Interviewer: The target is the DUF5659 domain-containing protein from Thermotogales: MREMSDFEKLSSMLIQYAAMLNTKIWICEKIGRRLSCIARAGDERYTESFIVYEDEKYLMFAEREIDEDEYVLIREIIERVKEMREPSESSDLKE

The starting nanobody, numbered sequentially along its chain, is: QVQLQESGGGLVQAGGSLRLSCAASGSKNLSSTMGWYRQAPGKQRELVAHSTRFGIIDYADSVKGRFTISRDNAKNTVYLQMNSLKPEDTAVYYCNAEVWSVGADMEDYWGQGTQVTVSS

Predicted complex (target, then binder):
């Protein structure tokens, strides 16, 4: 049986949060000077977007600004992204 | 187009403090990371501190505990509070803004620089 890709797993998670926030959401990883989107709850085409989260590795976009009381959901999303994409995903803790 | 205006540099004695400011104009919702670099004569430009709009901050080891970066996102302004200054902090300090967008390379924007001179 084929396993879901990382993109499919992350996007499946993200769709649930997008429904709760009533907005489309995209999550991208910074690679060099470019963005590579790693999860999507919405159309493939990015048009008008607001940056709703950023750190050294990731950017998250939404169709609208997020209210202050909604940021708990943004934090949950990014925590789950980091859990699924941690450098030690191989489960080997060498060093 | 993003333009950066720095202020707050000057001459100060060792142990003293200065506060730098950098205001961005023409910035858009996509201008996300701002910070400070410095360059002493004969040396390469080095990171001092940078901050995202969401408070993710990184400092050079040489300034940790002495310098504090902060931002006012409503004004697109970043500040650097420099305490316990040492002669080795003497440099031109440059403001930087990173602008990320989908489908294009990230662009760096730089201010003109402000001189900080720390005397013994």
């Amino acid at each position: 049986m084929r396993e879901m890709s990382d993109f499919e797993k992350l996007s499946s998670m993200l769709i649930q949060y997008a429904a709760m926030l009533n907005t489309k959401i995209w999550i991208c990883e910074k690679i060099g000077r470019r963005l590579s989107c790693i999860a999507r709850a919405g159309d493939e085409r990015y048009t008008e977007s607001f940056i709703v989260y950023e750190d050294e590795k990731y950017l998250m976009f939404a169709e609208r600004e997020i209210d202050e009381d909604e940021y708990v959901l943004i934090r949950e999303i990014i925590e789950r992204v980091k859990e699924m994409r941690e450098p030690s995903e191989s489960s080997d803790l060498k060093e | 187009q993003v333009q950066l205006q720095e202020s707050g540099g000057g001459l100060v004695q060792a142990g003293g403090s200065l506060r730098l400011s950098c205001a961005a104009s023409g910035s858009k919702n996509l201008s996300s990371t701002m910070g400070w670099y410095r360059q002493a004569p004969g040396k390469q430009r080095e990171l001092v501190a940078h901050s995202t709009r969401f408070g993710i901050i990184d400092y050079a080891d040489s300034v940790k505990g002495r310098f504090t970066i902060s931002r006012d996102n409503a004004k697109n302004t970043v500040y650097l509070q420099m305490n316990s200054l040492k002669p080795e902090d003497t440099a031109v300090y440059y403001c930087n803004a990173e602008v990320w967008s989908v489908g294009a390379d990230m662009e760096d924007y730089w201010g003109q620089g402000t001189q900080v001179t720390v005397s013994s």

Designer: Structures and outcomes alike are computational, so a prediction, not an assay, decides each verdict.

Interviewer: How would you characterise the effect of F54I/M106I on binding?

Designer: Unfavourable: predicted binding suffers. Originally, the binder's Phe54 in CDR2 lies against target residues Ile51 to Glu54 and Tyr71, while Met106 in CDR3 hydrogen-bonds through its backbone to target Arg33. The mutant cannot be placed reliably, so its contacts are unknown and neither mutation can be singled out.

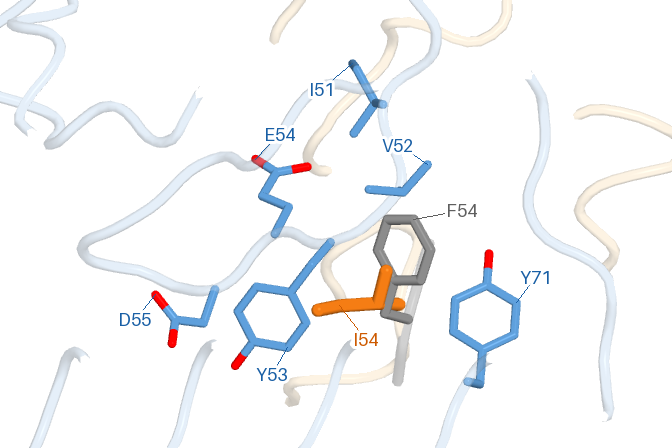
F54I overlaid on the earlier pose near target Ile51 to Asp55 and Tyr71, with the old side chain gray, the new one orange and target residues blue. Throughout, dashed lines are the polar contacts of just the one model drawn; the text counts only contacts that most of the models share.

Interviewer: Does S32G/F54S lose affinity?

Designer: No, it gains predicted affinity and becomes the baseline. In CDR1, Gly32 gives up serine's hydrogen bond to target Glu54. The binder's Ser54 keeps only target Tyr53 among the ring's packing partners, but hydrogen-bonds to the target's Glu54 backbone. Binder Asp58 also no longer sits near the like-charged target Glu56. The new bond may help, though the mutations share the credit.

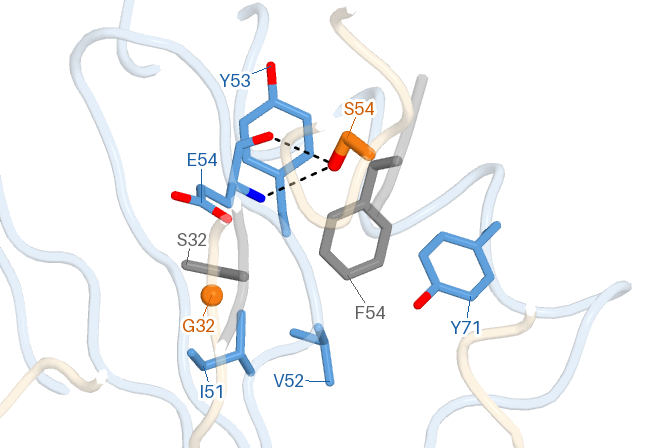
S32G/F54S with target Ile51 to Glu54 and Tyr71.

Interviewer: Does V102G gain or lose affinity relative to that baseline?

Designer: It loses a great deal in the prediction. Val102 in CDR3 rests against target Cys37 and Tyr46, whereas glycine only grazes target Thr47. A new backbone bond from binder Ala104 to target Leu35 apparently cannot make up for the missing hydrophobic side chain.

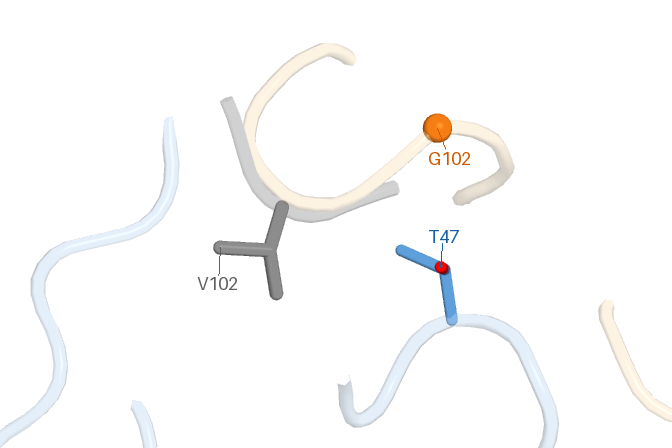
V102G near target Thr47, with the old binder overlaid on the new pose.

Interviewer: Would you keep G32E or drop it?

Designer: Drop it; predicted binding suffers badly. The binder's Gly32 just brushes target Ile51 and Glu54. No dependable pose emerges with glutamate, but a larger, negative side chain could be crowded there or repelled by that Glu54.

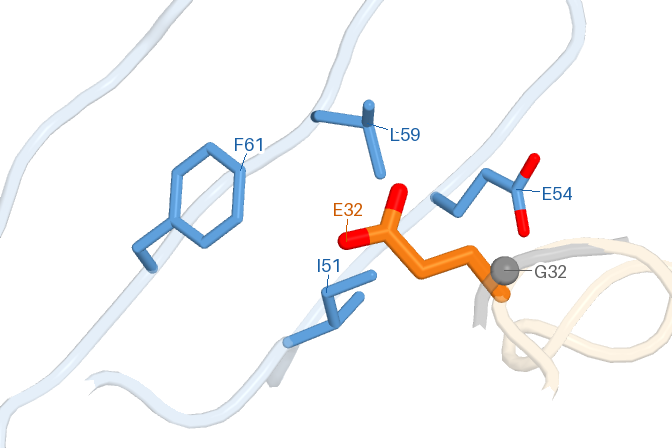
G32E overlaid on the earlier pose, with target Ile51, Glu54, Leu59 and Phe61.

Interviewer: What does K28I/I56Y do to affinity?

Designer: It raises predicted affinity, and both mutations join the baseline. Binder position 28 in CDR1 makes no consistent contact either way. In CDR2, Ile56 touches target Asp55, while Tyr56 lies against target Glu56. Binder Thr52 now meets target Asp55, and binder Leu30 meets target Phe61. Tyrosine's broad ring plausibly contributes, but it isn't tested alone.

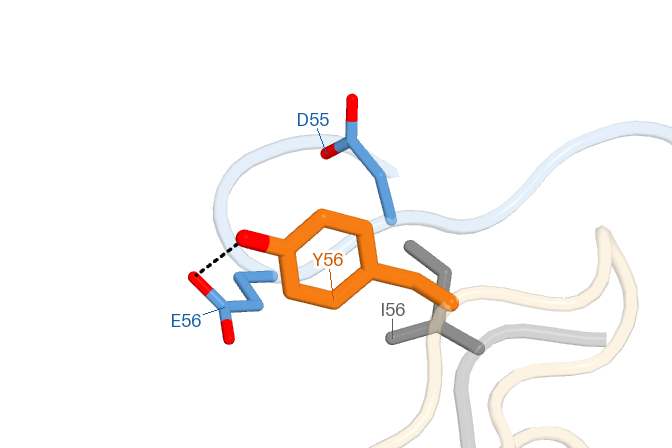
I56Y with target Asp55 and Glu56.

Interviewer: What's the binding outcome of S31I?

Designer: A predicted improvement, so it is carried forward. Serine and isoleucine at this CDR1 position both merely skim target Ile51. Binder Val102 gains contact with target Cys37 but leaves Tyr46, binder Leu30 leaves target Phe61, and binder Gly103 loses a hydrogen bond to target Arg34. These contacts don't explain the gain.

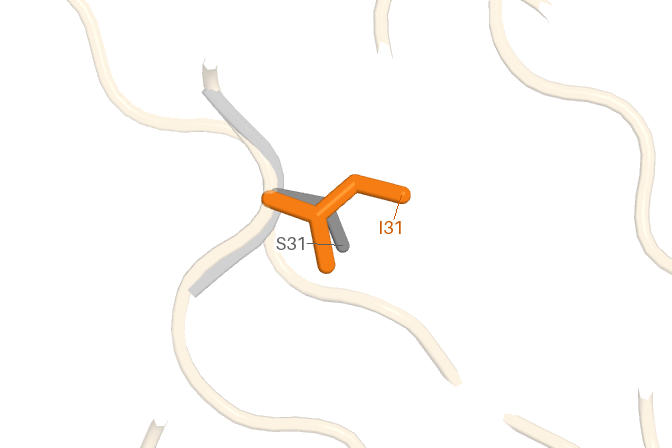
S31I, with no target residue close enough to draw.

Interviewer: How would you characterise the effect of S54L?

Designer: Strongly unfavourable, by prediction. The binder's Leu54 touches target Tyr53 and Tyr71, but has no hydroxyl to bond with the target's Glu54 backbone. Neighbouring binder Thr52 loses its own bond to that backbone too. Those polar contacts seem worth more than extra hydrophobic surface.

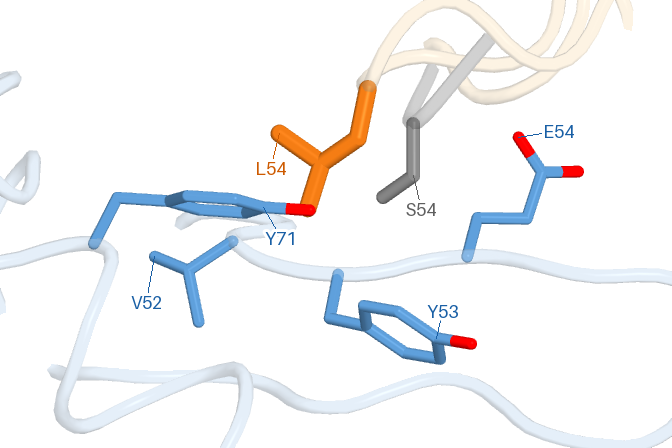
S54L with target Val52, Tyr53, Glu54 and Tyr71.

Interviewer: Does S101D/V102G lose affinity?

Designer: Yes, much of the predicted affinity is lost. In the baseline's CDR3, Ser101 lightly touches target Leu35 and Val102 rests on target Cys37. The mutant has no trustworthy pose. Removing valine is costly by itself, so aspartate's share is unclear.

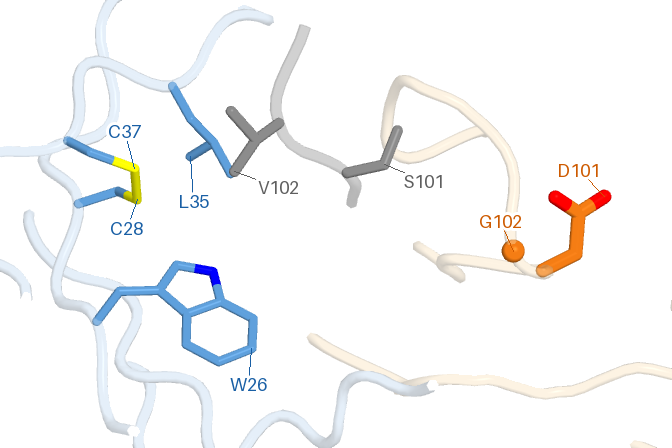
S101D/V102G overlaid on the earlier pose, with target Trp26, Cys28, Leu35 and Cys37.

Interviewer: Is R53K/V102G a gain or a loss?

Designer: A large predicted loss, with a shifted pose. The binder's Arg53 in CDR2 lies against target Ile51 and bonds through its backbone to target Glu54; Lys53 only grazes that glutamate. Binder position 102 loses its hold on target Cys37, so lysine need not be the cause.

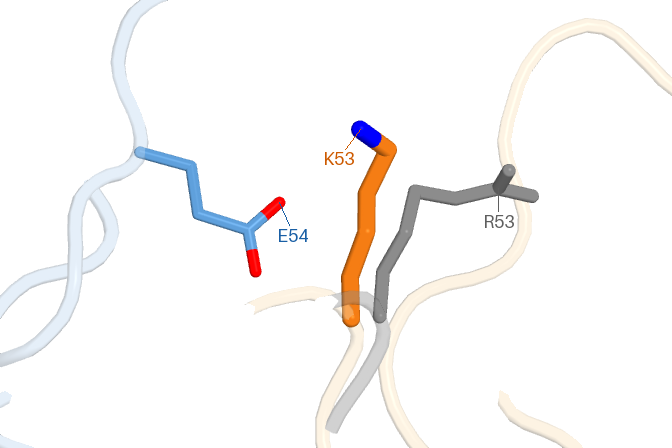
R53K near target Glu54, with the old binder overlaid on the new pose.

Interviewer: Would you keep or drop V102G alone, on the present baseline?

Designer: Drop it; predicted binding falls sharply. Glycine abandons target Cys37 and hardly reaches target Tyr46. Binder Tyr56, which in this baseline engages target Tyr53 and Asp55, loses those contacts as well. Valine may therefore help seat the whole nanobody.

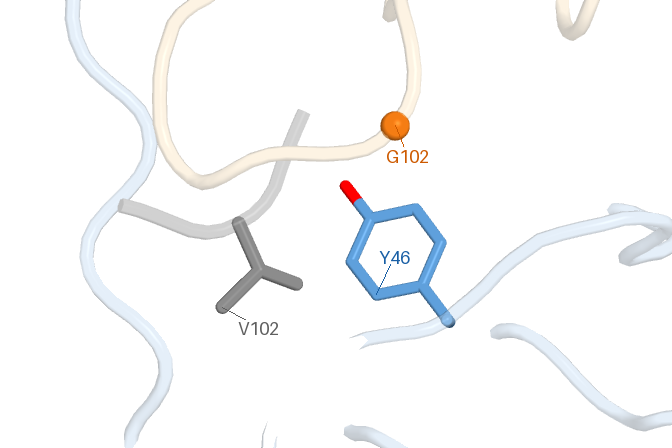
V102G near target Tyr46, with the old binder overlaid on the new pose.

Interviewer: What does S54R/Y56S do to affinity?

Designer: It reduces predicted affinity. The binder's Arg54 meets target Tyr53 and Tyr71 and forms a salt bridge with Glu68, but it approaches the positive target Arg75 and lacks serine's bond to the target backbone. Binder Ser56 keeps none of tyrosine's contacts. The salt bridge seems too little compensation.

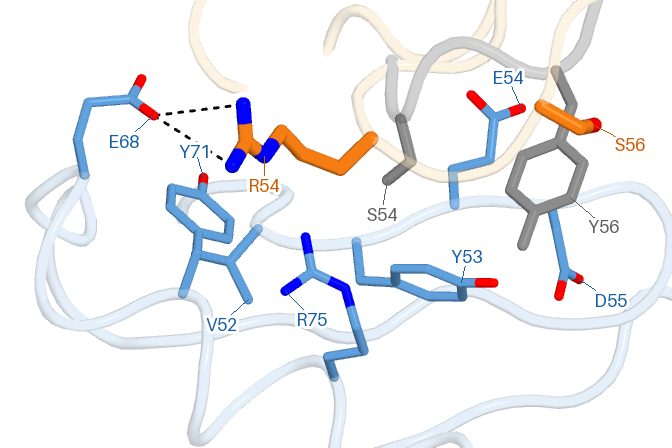
S54R/Y56S with target Tyr53, Asp55, Glu68, Tyr71 and Arg75.

Interviewer: What's the binding outcome of Y56G/S101D?

Designer: A large predicted reduction. Binder Asp101 gains a hydrogen bond to target Tyr46, where serine only skimmed Leu35. But binder Gly56 loses the packing against target Tyr53 and Asp55, and the hydrogen bond to Tyr53. I suspect the missing ring, though aspartate may contribute.

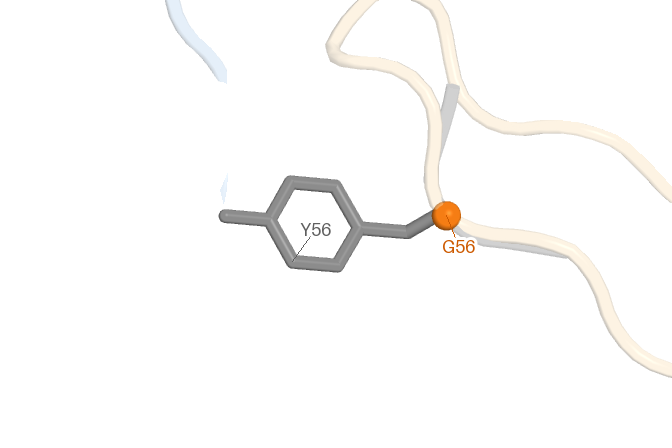
Y56G, with the old binder overlaid on the new pose and no target residue close enough to draw.

Interviewer: How would you characterise R53K/E107Q?

Designer: Neutral: predicted binding is about the same, and the baseline stays. The binder's Lys53 preserves arginine's contacts with target Ile51 and Glu54, adding a hydrogen bond to the Ile51 backbone. In CDR3, Gln107 brushes target Arg33, where glutamate had no lasting contact. With Val102 present, another long, positive side chain seems acceptable at binder position 53.

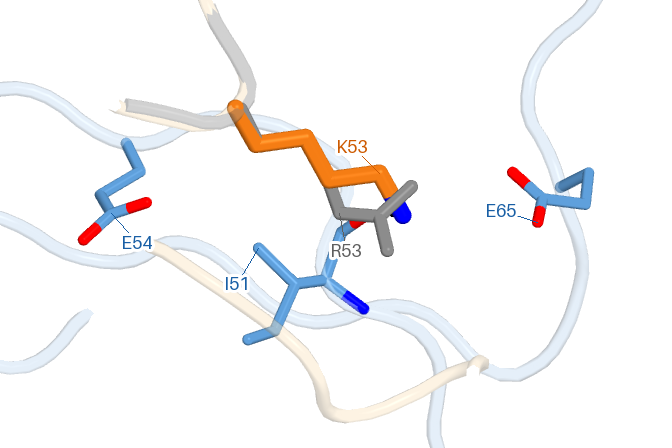
R53K with target Ile51, Glu54 and Glu65.

Interviewer: Does S54Y/V102I lose affinity?

Designer: Yes, predicted affinity is lost. Binder Ile102 reaches beyond target Cys37 to Trp26, Cys28 and Phe61. Binder Tyr54 lies against target Val52, Tyr53 and Tyr71, but serine's bond to the target backbone disappears, and binder Tyr56 lets go of target Tyr53. The CDR2 disruption may outweigh the added packing; isoleucine alone is untested.

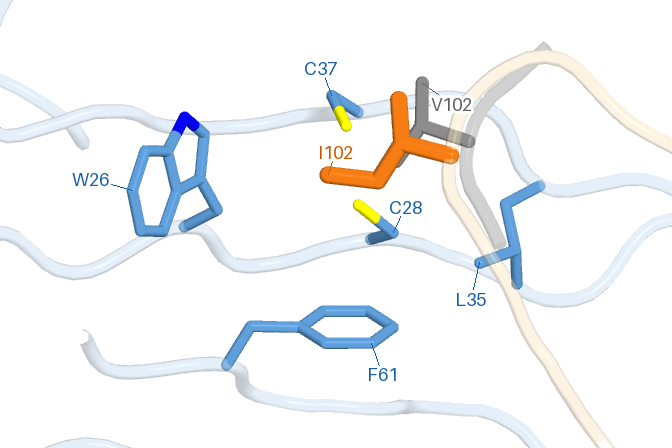
V102I with target Trp26, Cys28, Leu35, Cys37 and Phe61.

Interviewer: Does S54F/A104G gain or lose relative to the baseline?

Designer: It loses heavily in the prediction. The binder's Phe54 recovers its original broad contacts, yet binder position 54 no longer bonds to the target's Glu54 backbone, and binder Arg53 loses its bond to that residue. In CDR3, Ala104 only skims target Arg33 and Arg34, and glycine just Arg33. Bulk again seems a poor trade for hydrogen bonds, although glycine could also loosen the loop.

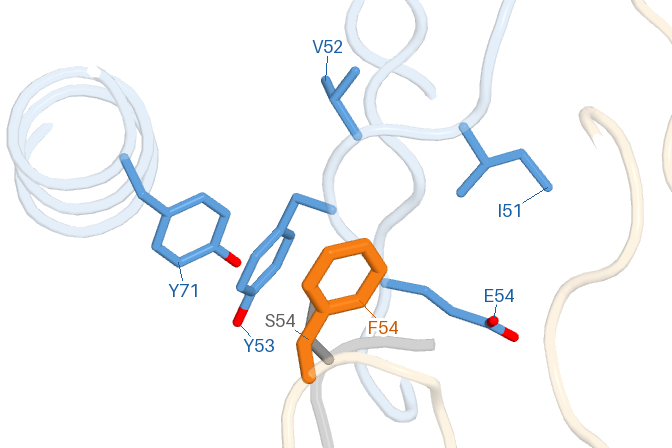
S54F with target Ile51 to Glu54 and Tyr71.

Interviewer: Would you keep Y56N or drop it?

Designer: Drop it; predicted binding is far weaker. Asparagine can hydrogen-bond, but here it holds neither target Tyr53 nor Asp55. Binder Asn29 and Thr33 also lose backbone bonds to target Ile51 and Glu54, respectively. This single mutation suggests that polarity cannot replace tyrosine's reach and ring.

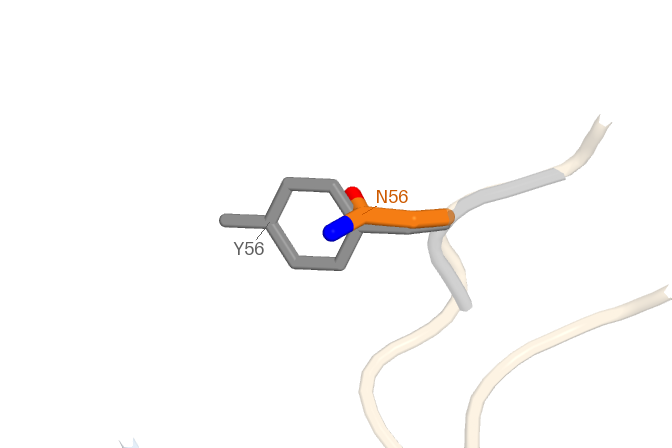
Y56N, with the old binder overlaid on the new pose and no target residue close enough to draw.

Interviewer: What does R53S do to affinity?

Designer: It greatly reduces predicted affinity. The binder's Ser53 still touches target Ile51, but its backbone bond to target Glu54 is gone, and binder Asn29 releases target Ser49, Phe50 and Ile51. Since lysine is tolerated, length or positive charge probably helps position these loops.

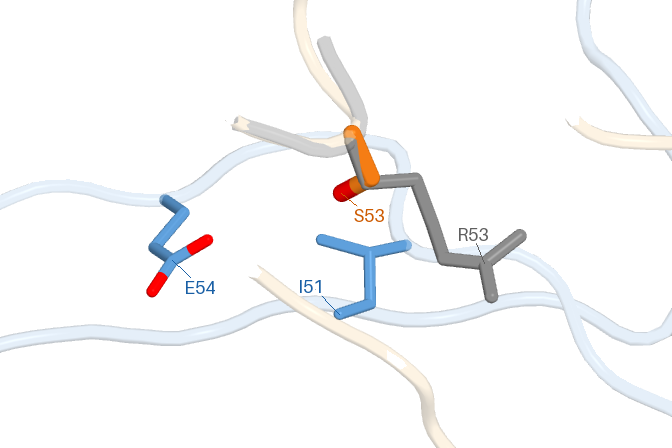
R53S near target Ile51 and Glu54, with the old binder overlaid on the new pose.

Interviewer: What's the binding outcome of S54K?

Designer: A steep predicted reduction. The binder's Lys54 scarcely meets target Glu54, losing both serine's bond to that backbone and its contact with target Tyr53. Binder Asn29 again releases target Ser49 to Ile51. A complementary charge seems no substitute for a short, well-placed hydroxyl.

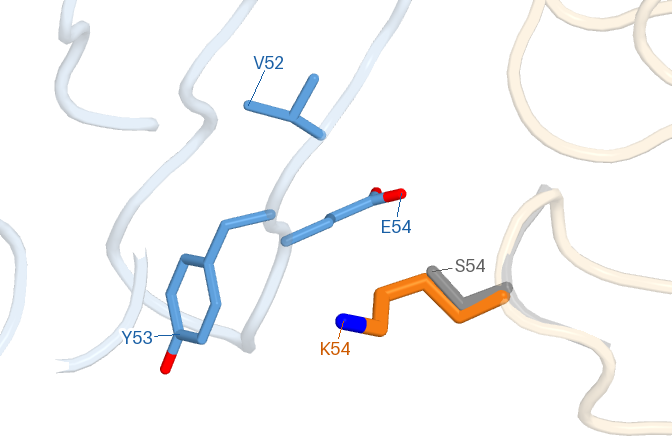
S54K with target Val52, Tyr53 and Glu54.

Interviewer: Which design is best overall?

Designer: The one carrying K28I/S31I/S32G/F54S/I56Y, with a confidently modelled interface and far better predicted binding than the start: QVQLQESGGGLVQAGGSLRLSCAASGSINLIGTMGWYRQAPGKQRELVAHSTRSGYIDYADSVKGRFTISRDNAKNTVYLQMNSLKPEDTAVYYCNAEVWSVGADMEDYWGQGTQVTVSS

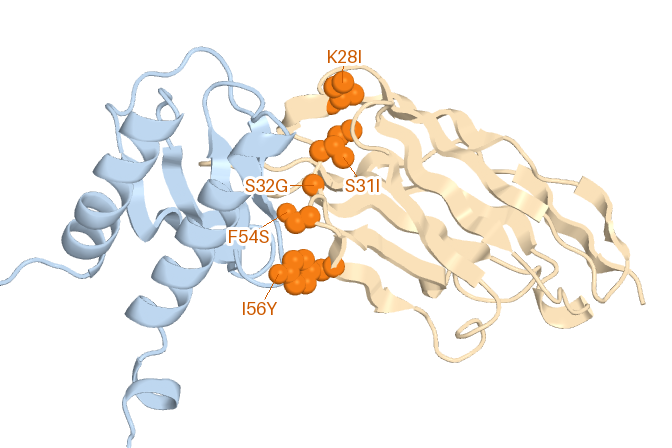
The final complex, with the target pale blue, the binder pale orange and the mutated side chains as orange spheres.

Interviewer: What does this target want from a binder?

Designer: The predictions favour hydrogen bonds along target Ser49 to Glu54, supplied by binder Asn29, Thr33, Thr52, Arg53 and Ser54. They favour a small hydroxyl at binder position 54, a long, positive side chain at 53, and tyrosine at 56 against target Tyr53 and Asp55.

In CDR3, they favour hydrophobic Val102 against target Cys37. The best design also sets Trp100 against target Lys30, Arg33, Leu35 and Leu59, pairs Asp105 with target Arg34, and bonds the Met106 backbone to target Arg33, though none of those three is tested alone.

On the binder, the predictions argue against glycine at 102, glutamate at 32, serine at 53, small residues at 56 and bulky ones at 54, even when the bulk touches more of the target.